The surface covered by the binder on an acyl-CoA thioester hydrolase from Pedobacter comprised the edge of a β-sheet, neighbouring helices and several loops, with both nonpolar and charged side chains. The binder was a 72-residue minibinder. All structures and changes in binding described here were computed, not measured.

Target sequence: MYAHETTLRVRYGETDAMGYVYHGNYAEWLEVARVELLREIGMPYTCFEELDIIMPVREMSIRYLKPAHYDELITIRTFLDQLPALRVQLRYELYNEGKELISTAQVLLVPYDRSRKRPCLPPEHFLKLLNPYFGEVVPENLLEYL

Starting binder sequence: MEELVVVLEIEVKADGDDYIGSTLRVEIDDNDLPSEDELESHLLRAADSFLKVLGWSRSNSTVEIPIRKVKQ

## Step 1: V26I/D29P/D32R/H42R

V26I/D29P/D32R/H42R gave a better predicted binder, which became the running best. The starting design could not be placed reliably on the target. Now binder Ile26, in strand 2, rested against target Tyr64, which binder Pro29 grazed, while binder loop residue Arg32 brushed target residues 65–67. In the binder's helix, Arg42 formed a salt bridge with target Asp16, a pairing suited to its long, positive side chain. No single replacement could be credited.

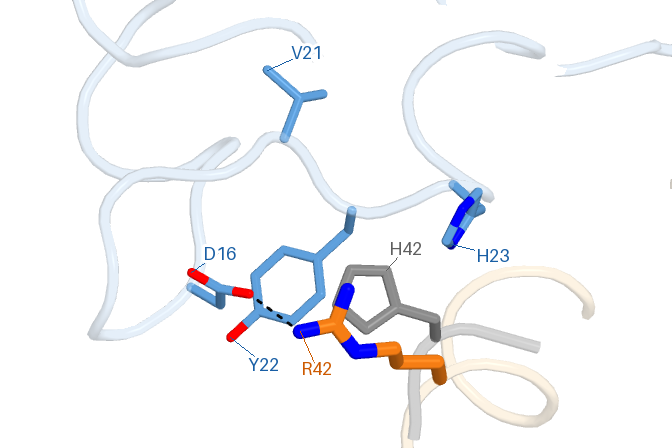
H42R is shown with target Asp16, Tyr22 and His23, with the old side chain gray, the new one orange and target residues blue. Here and below, any dashes link polar atoms that lie close in one sampled model; the text follows the consensus of the predictions, so the two can differ.

## Step 2: R25P/F50M

R25P/F50M was predicted to make the binder far less potent than the running best. Binder Arg25 had made backbone hydrogen bonds with target Met60 and Ile62, and the binder's helical Phe50 had touched target Met60. The variant had no reliable placement. Proline lacks an amide hydrogen and probably interrupted strand pairing, although losing the aromatic ring may also have mattered.

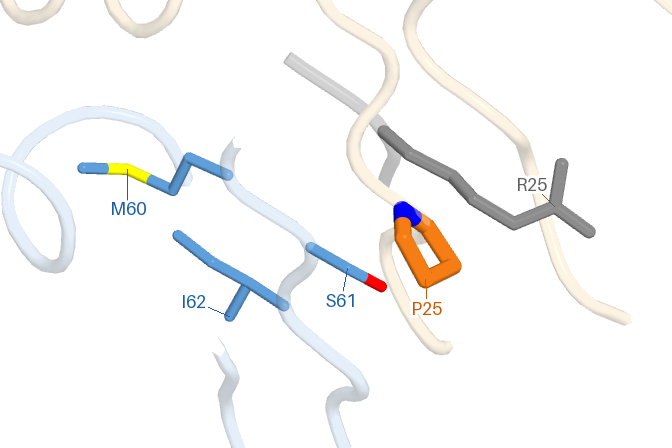
R25P is laid onto the earlier design's pose beside target Met60, Ser61 and Ile62.

## Step 3: I20F/L43M

The modelled interaction benefited from I20F/L43M, and both replacements were kept. Binder loop residue Ile20 had made no lasting contact, whereas Phe20 lay against target Ile54 and Tyr112, plausible partners for a broad nonpolar ring. Binder Ser22 also gained a hydrogen bond to the backbone of target Arg58. Binder helix position 43 made no persistent contact before or after, but its contribution could not be excluded.

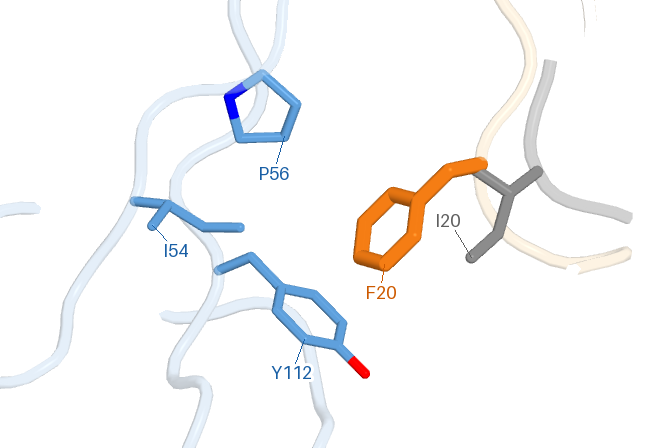
I20F is shown with target Ile54, Pro56 and Tyr112.

## Step 4: S22F/T23Y

As a result of S22F/T23Y, much predicted affinity was lost. In binder strand 2, Ser22 had hydrogen-bonded to the backbone of target Val57 and Arg58, and binder Thr23 had paired with target Arg58 and Met60. No dependable complex emerged, perhaps because two bulky rings crowded the paired strands.

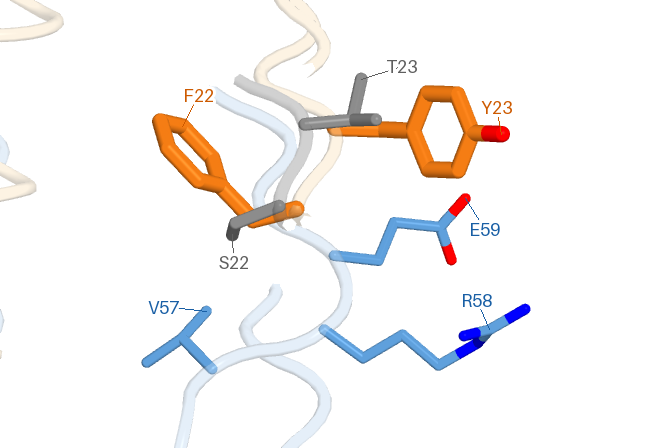
S22F/T23Y is shown with target Val57, Arg58 and Glu59.

## Step 5: L24Y/R25S

L24Y/R25S gave a far worse predicted binder. In binder strand 2, Leu24 had nestled against target Met60 and Ile62, and binder Arg25 against target Ser61. The variant could not be positioned with confidence. Tyrosine may have been too large for the nonpolar patch, or serine too short to replace the arginine's packing.

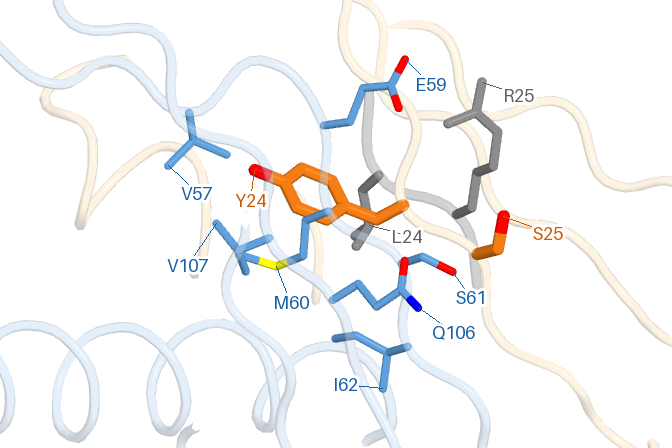
L24Y/R25S is laid onto the earlier design's pose near target Met60, Ser61 and Ile62.

## Step 6: E27D

E27D was expected to render the binder less potent than the running best. In binder strand 2, Asp27 kept the backbone bonds to target Ile62 and Tyr64 and still touched target Arg63, but lost the salt bridge to it. Aspartate, one methylene shorter, probably lacked the reach. A hydrogen bond from binder Arg32 to the backbone of target Leu65 also disappeared.

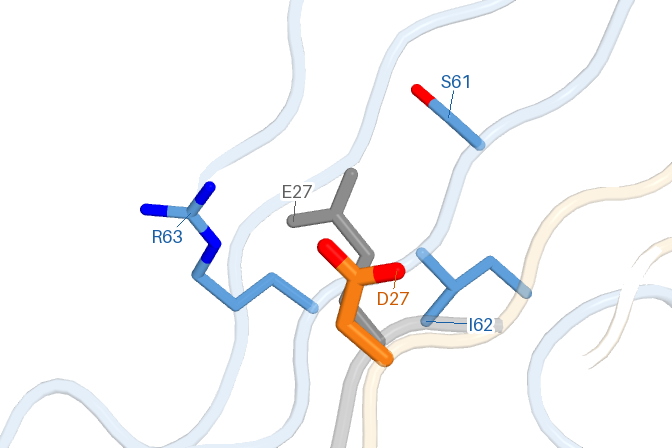
E27D is shown with target Ser61, Ile62 and Arg63.

## Step 7: Q72F

The computed interaction was essentially unaffected by Q72F, which was not kept. The binder's terminal Gln72 had hydrogen-bonded to target Arg63, whereas phenylalanine found no regular partner. Binder Arg32 lost its bond to target Leu65, while binder Tyr19 gained contacts with target Arg58 and Pro119. These changes may have cancelled, or each mattered little.

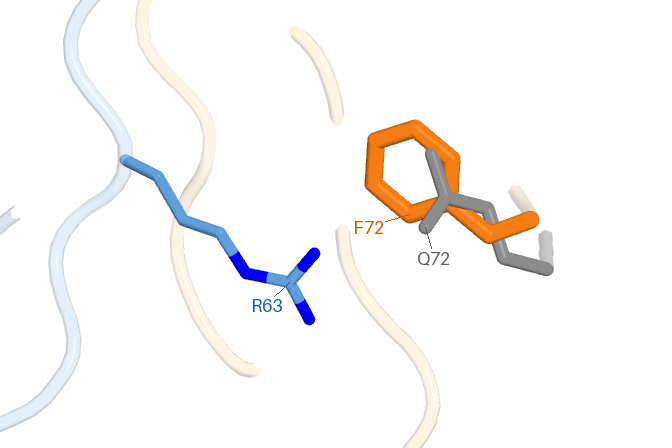
Q72F is shown with target Arg63.

## Step 8: V53M

With V53M, predicted affinity was lost. In the binder's helix, Val53 had fitted against target Ala27, Glu28 and Glu31. Methionine kept only the last of these and reached target Val57 and Met60. Binder Ser49 lost its hydrogen bond to target Glu28, and binder Leu54 its contact with target Val57, suggesting that the longer side chain unseated the helix.

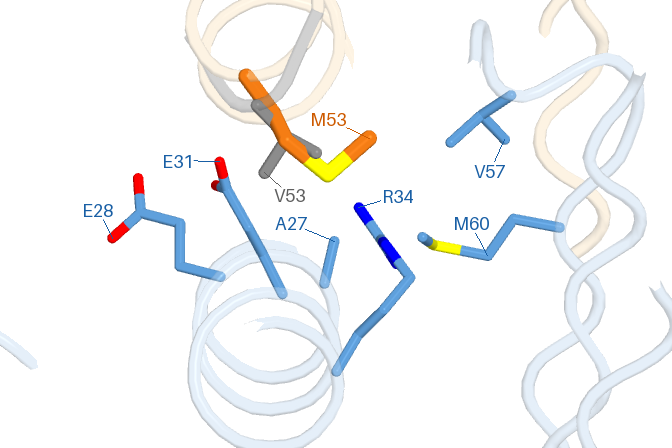
V53M is shown with target Ala27, Glu28, Glu31, Val57 and Met60.

## Step 9: S22A

S22A produced a better predicted binder and was carried forward. In binder strand 2, alanine gave up serine's hydrogen bonds to the target backbone and instead lay against target Arg58, while binder Tyr19 gained contact with target Pro119. Small size apparently mattered more here than a hydroxyl. Binder Arg32 again lost its bond to target Leu65, which therefore seemed dispensable.

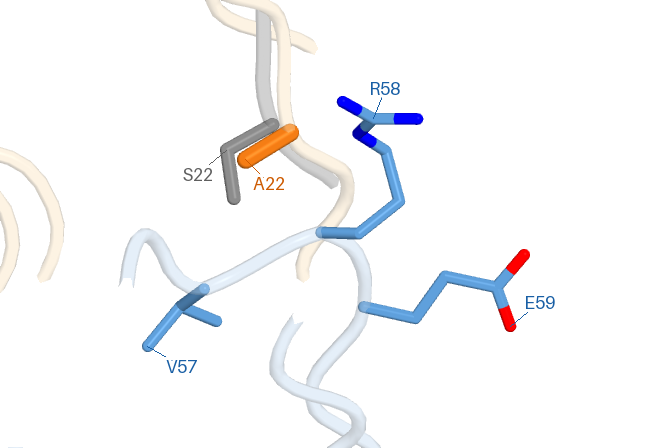
S22A is shown with target Val57, Arg58 and Glu59.

## Step 10: I26L/V53S

I26L/V53S was predicted to leave the binder far less potent than the running best. Binder Ile26 had touched target Tyr64, and binder Val53 a target helix, but the variant found no reliable placement. Leucine favors strands less than isoleucine does, and serine offers less nonpolar surface than valine, so either could have been responsible.

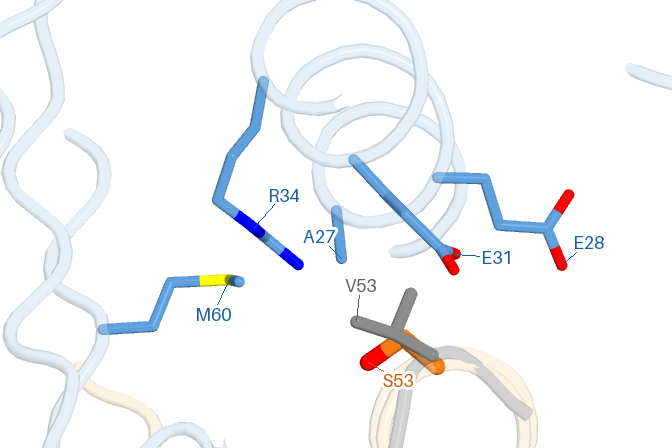
V53S is shown with target Ala27, Glu28 and Glu31.

## Step 11: L8A/A14P

The modelled interaction benefited from L8A/A14P, and the pair was kept. Neither position, both in binder strand 1, touched the target consistently before or after. Elsewhere, binder Leu4 gained contact with target Arg63 and Leu65, and binder Tyr19 a backbone hydrogen bond to target Arg58, while some packing against target Asp16 and Glu28 was lost. The effect was presumably indirect.

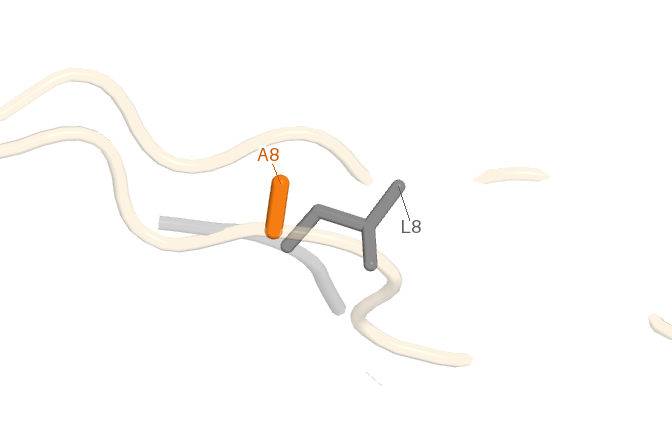
L8A is shown with no target residue close enough to draw.

## Step 12: I26L/F50Y

As a result of I26L/F50Y, predicted affinity fell sharply. Binder Ile26 and Phe50 had rested on target Tyr64 and Met60, respectively, and no trustworthy complex remained. Burying a tyrosine hydroxyl may have been costly. However, I26L also appeared in step 10 and was never tested alone, so the cause stayed unresolved.

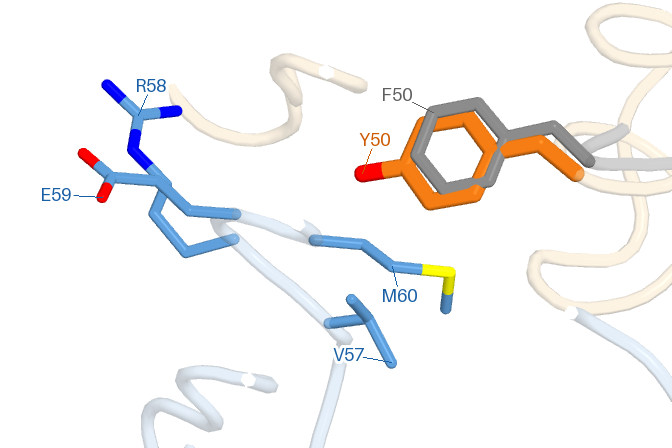
F50Y is shown with target Val57, Arg58, Glu59 and Met60.

## Step 13: M43L/V53Y

M43L/V53Y gave a far worse predicted binder. In the binder's helix, Met43 had by now come against target His23, a contact that leucine lost. Binder Tyr53 hydrogen-bonded to target Arg34 but, like methionine earlier, left target Ala27 and Glu28 for Val57 and Met60. Binder Phe20 also parted from target Ile54. Excess bulk at position 53 was again a plausible, though not isolated, cause.

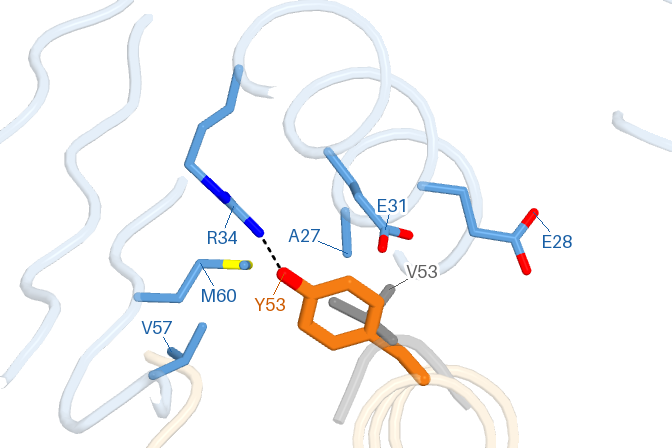
V53Y is shown with target Glu31, Arg34, Val57 and Met60.

## Step 14: K13R/P66R

K13R/P66R was expected to make the binder more potent, and it became the running best. These positions, in binder strands 1 and 3, had no persistent target contacts before or after, and binder Leu4 lost its packing against target Arg63 and Leu65. The contacts did not explain the gain.

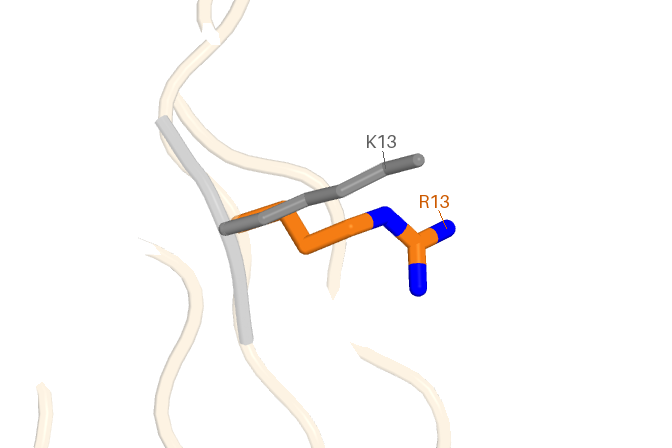
K13R is shown with no target residue close enough to draw.

## Step 15: Y19L/A46F

The computed interaction suffered greatly with Y19L/A46F. In the binder loop, Leu19 still touched target Tyr112 but lost tyrosine's contacts with target Arg58 and Pro119. The binder's helical Ala46 had only grazed target Gly24, whereas Phe46 pressed against target His23, Gly24 and Tyr64. Binder Phe20 left target Ile54 and Tyr112, and binder Ser49 lost its bond to target Glu28. The new packing apparently could not offset these disruptions.

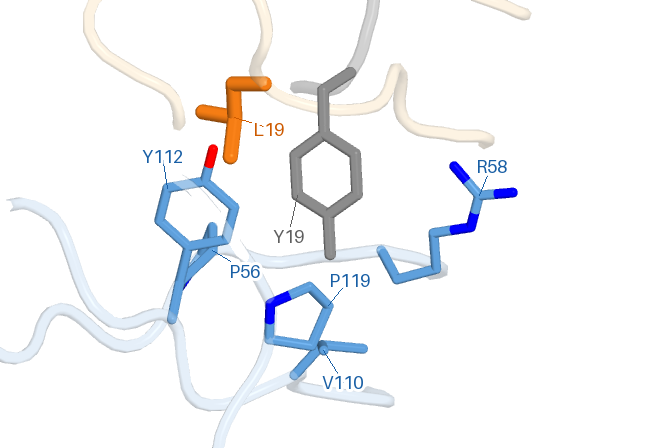
Y19L is shown with target Arg58, Tyr112 and Pro119.

## Step 16: A46L/K52L

With A46L/K52L, predicted affinity was lost. In the binder's helix, Leu46 added packing against target His23 and Gly24, but the uncharged Leu52 could not keep lysine's salt bridge to target Glu28. Binder Ser49 lost its hydrogen bond to that glutamate too. Lost charge pairing, added bulk or both may have been responsible.

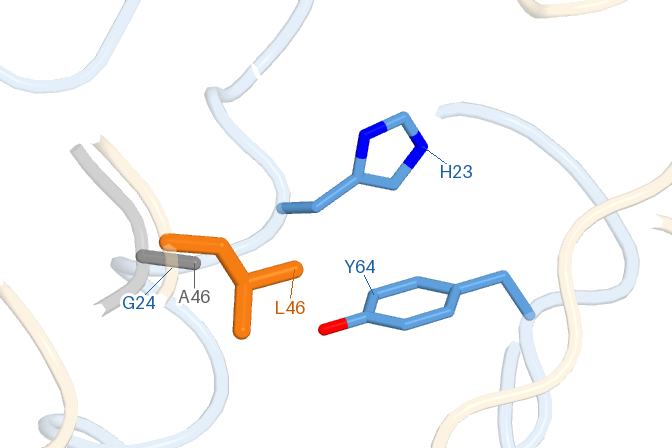
A46L is shown with target His23, Gly24 and Tyr64.

## The resulting design

The best design came from step 14 and was predicted to bind far better than the start. It carried L8A/K13R/A14P/I20F/S22A/V26I/D29P/D32R/H42R/L43M/P66R, and its interface was modelled with confidence.

Final binder sequence: MEELVVVAEIEVRPDGDDYFGATLRIEIPDNRLPSEDELESRMLRAADSFLKVLGWSRSNSTVEIRIRKVKQ

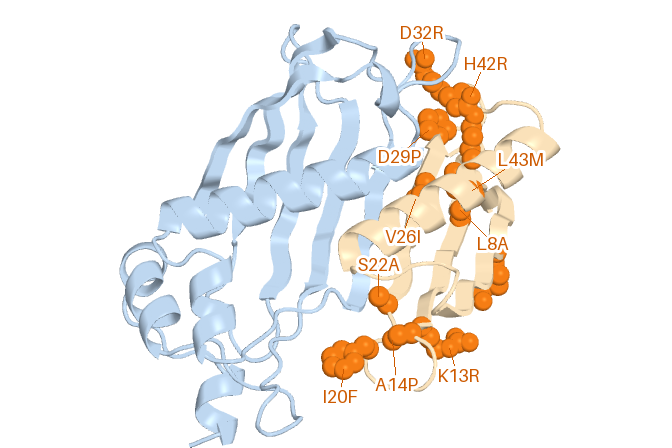
The final complex is shown with the target pale blue, the binder pale orange and side chains differing from the start as orange spheres.

The predictions favored a binder strand paired with target residues 58–64 through the backbone of binder positions 23, 25 and 27. Along that strand, they preferred a small alanine at 22 and a glutamate at 27 long enough to reach target Arg63. Binder Leu24 and Ile26 supplied nonpolar packing, and the aromatic Tyr19 and Phe20 covered the patch around target Tyr112, although these were only varied in combination.

On the binder's helix, the favored arrangement placed Arg42 by target Asp16, Phe50 on target Met60, Ser49 and Lys52 by target Glu28, and a compact Val53 against the target helix. The predictions argued against lengthening binder residue 53 or shortening 27 and, less certainly, against proline at 25 or bulky replacements at 22–24 and 46.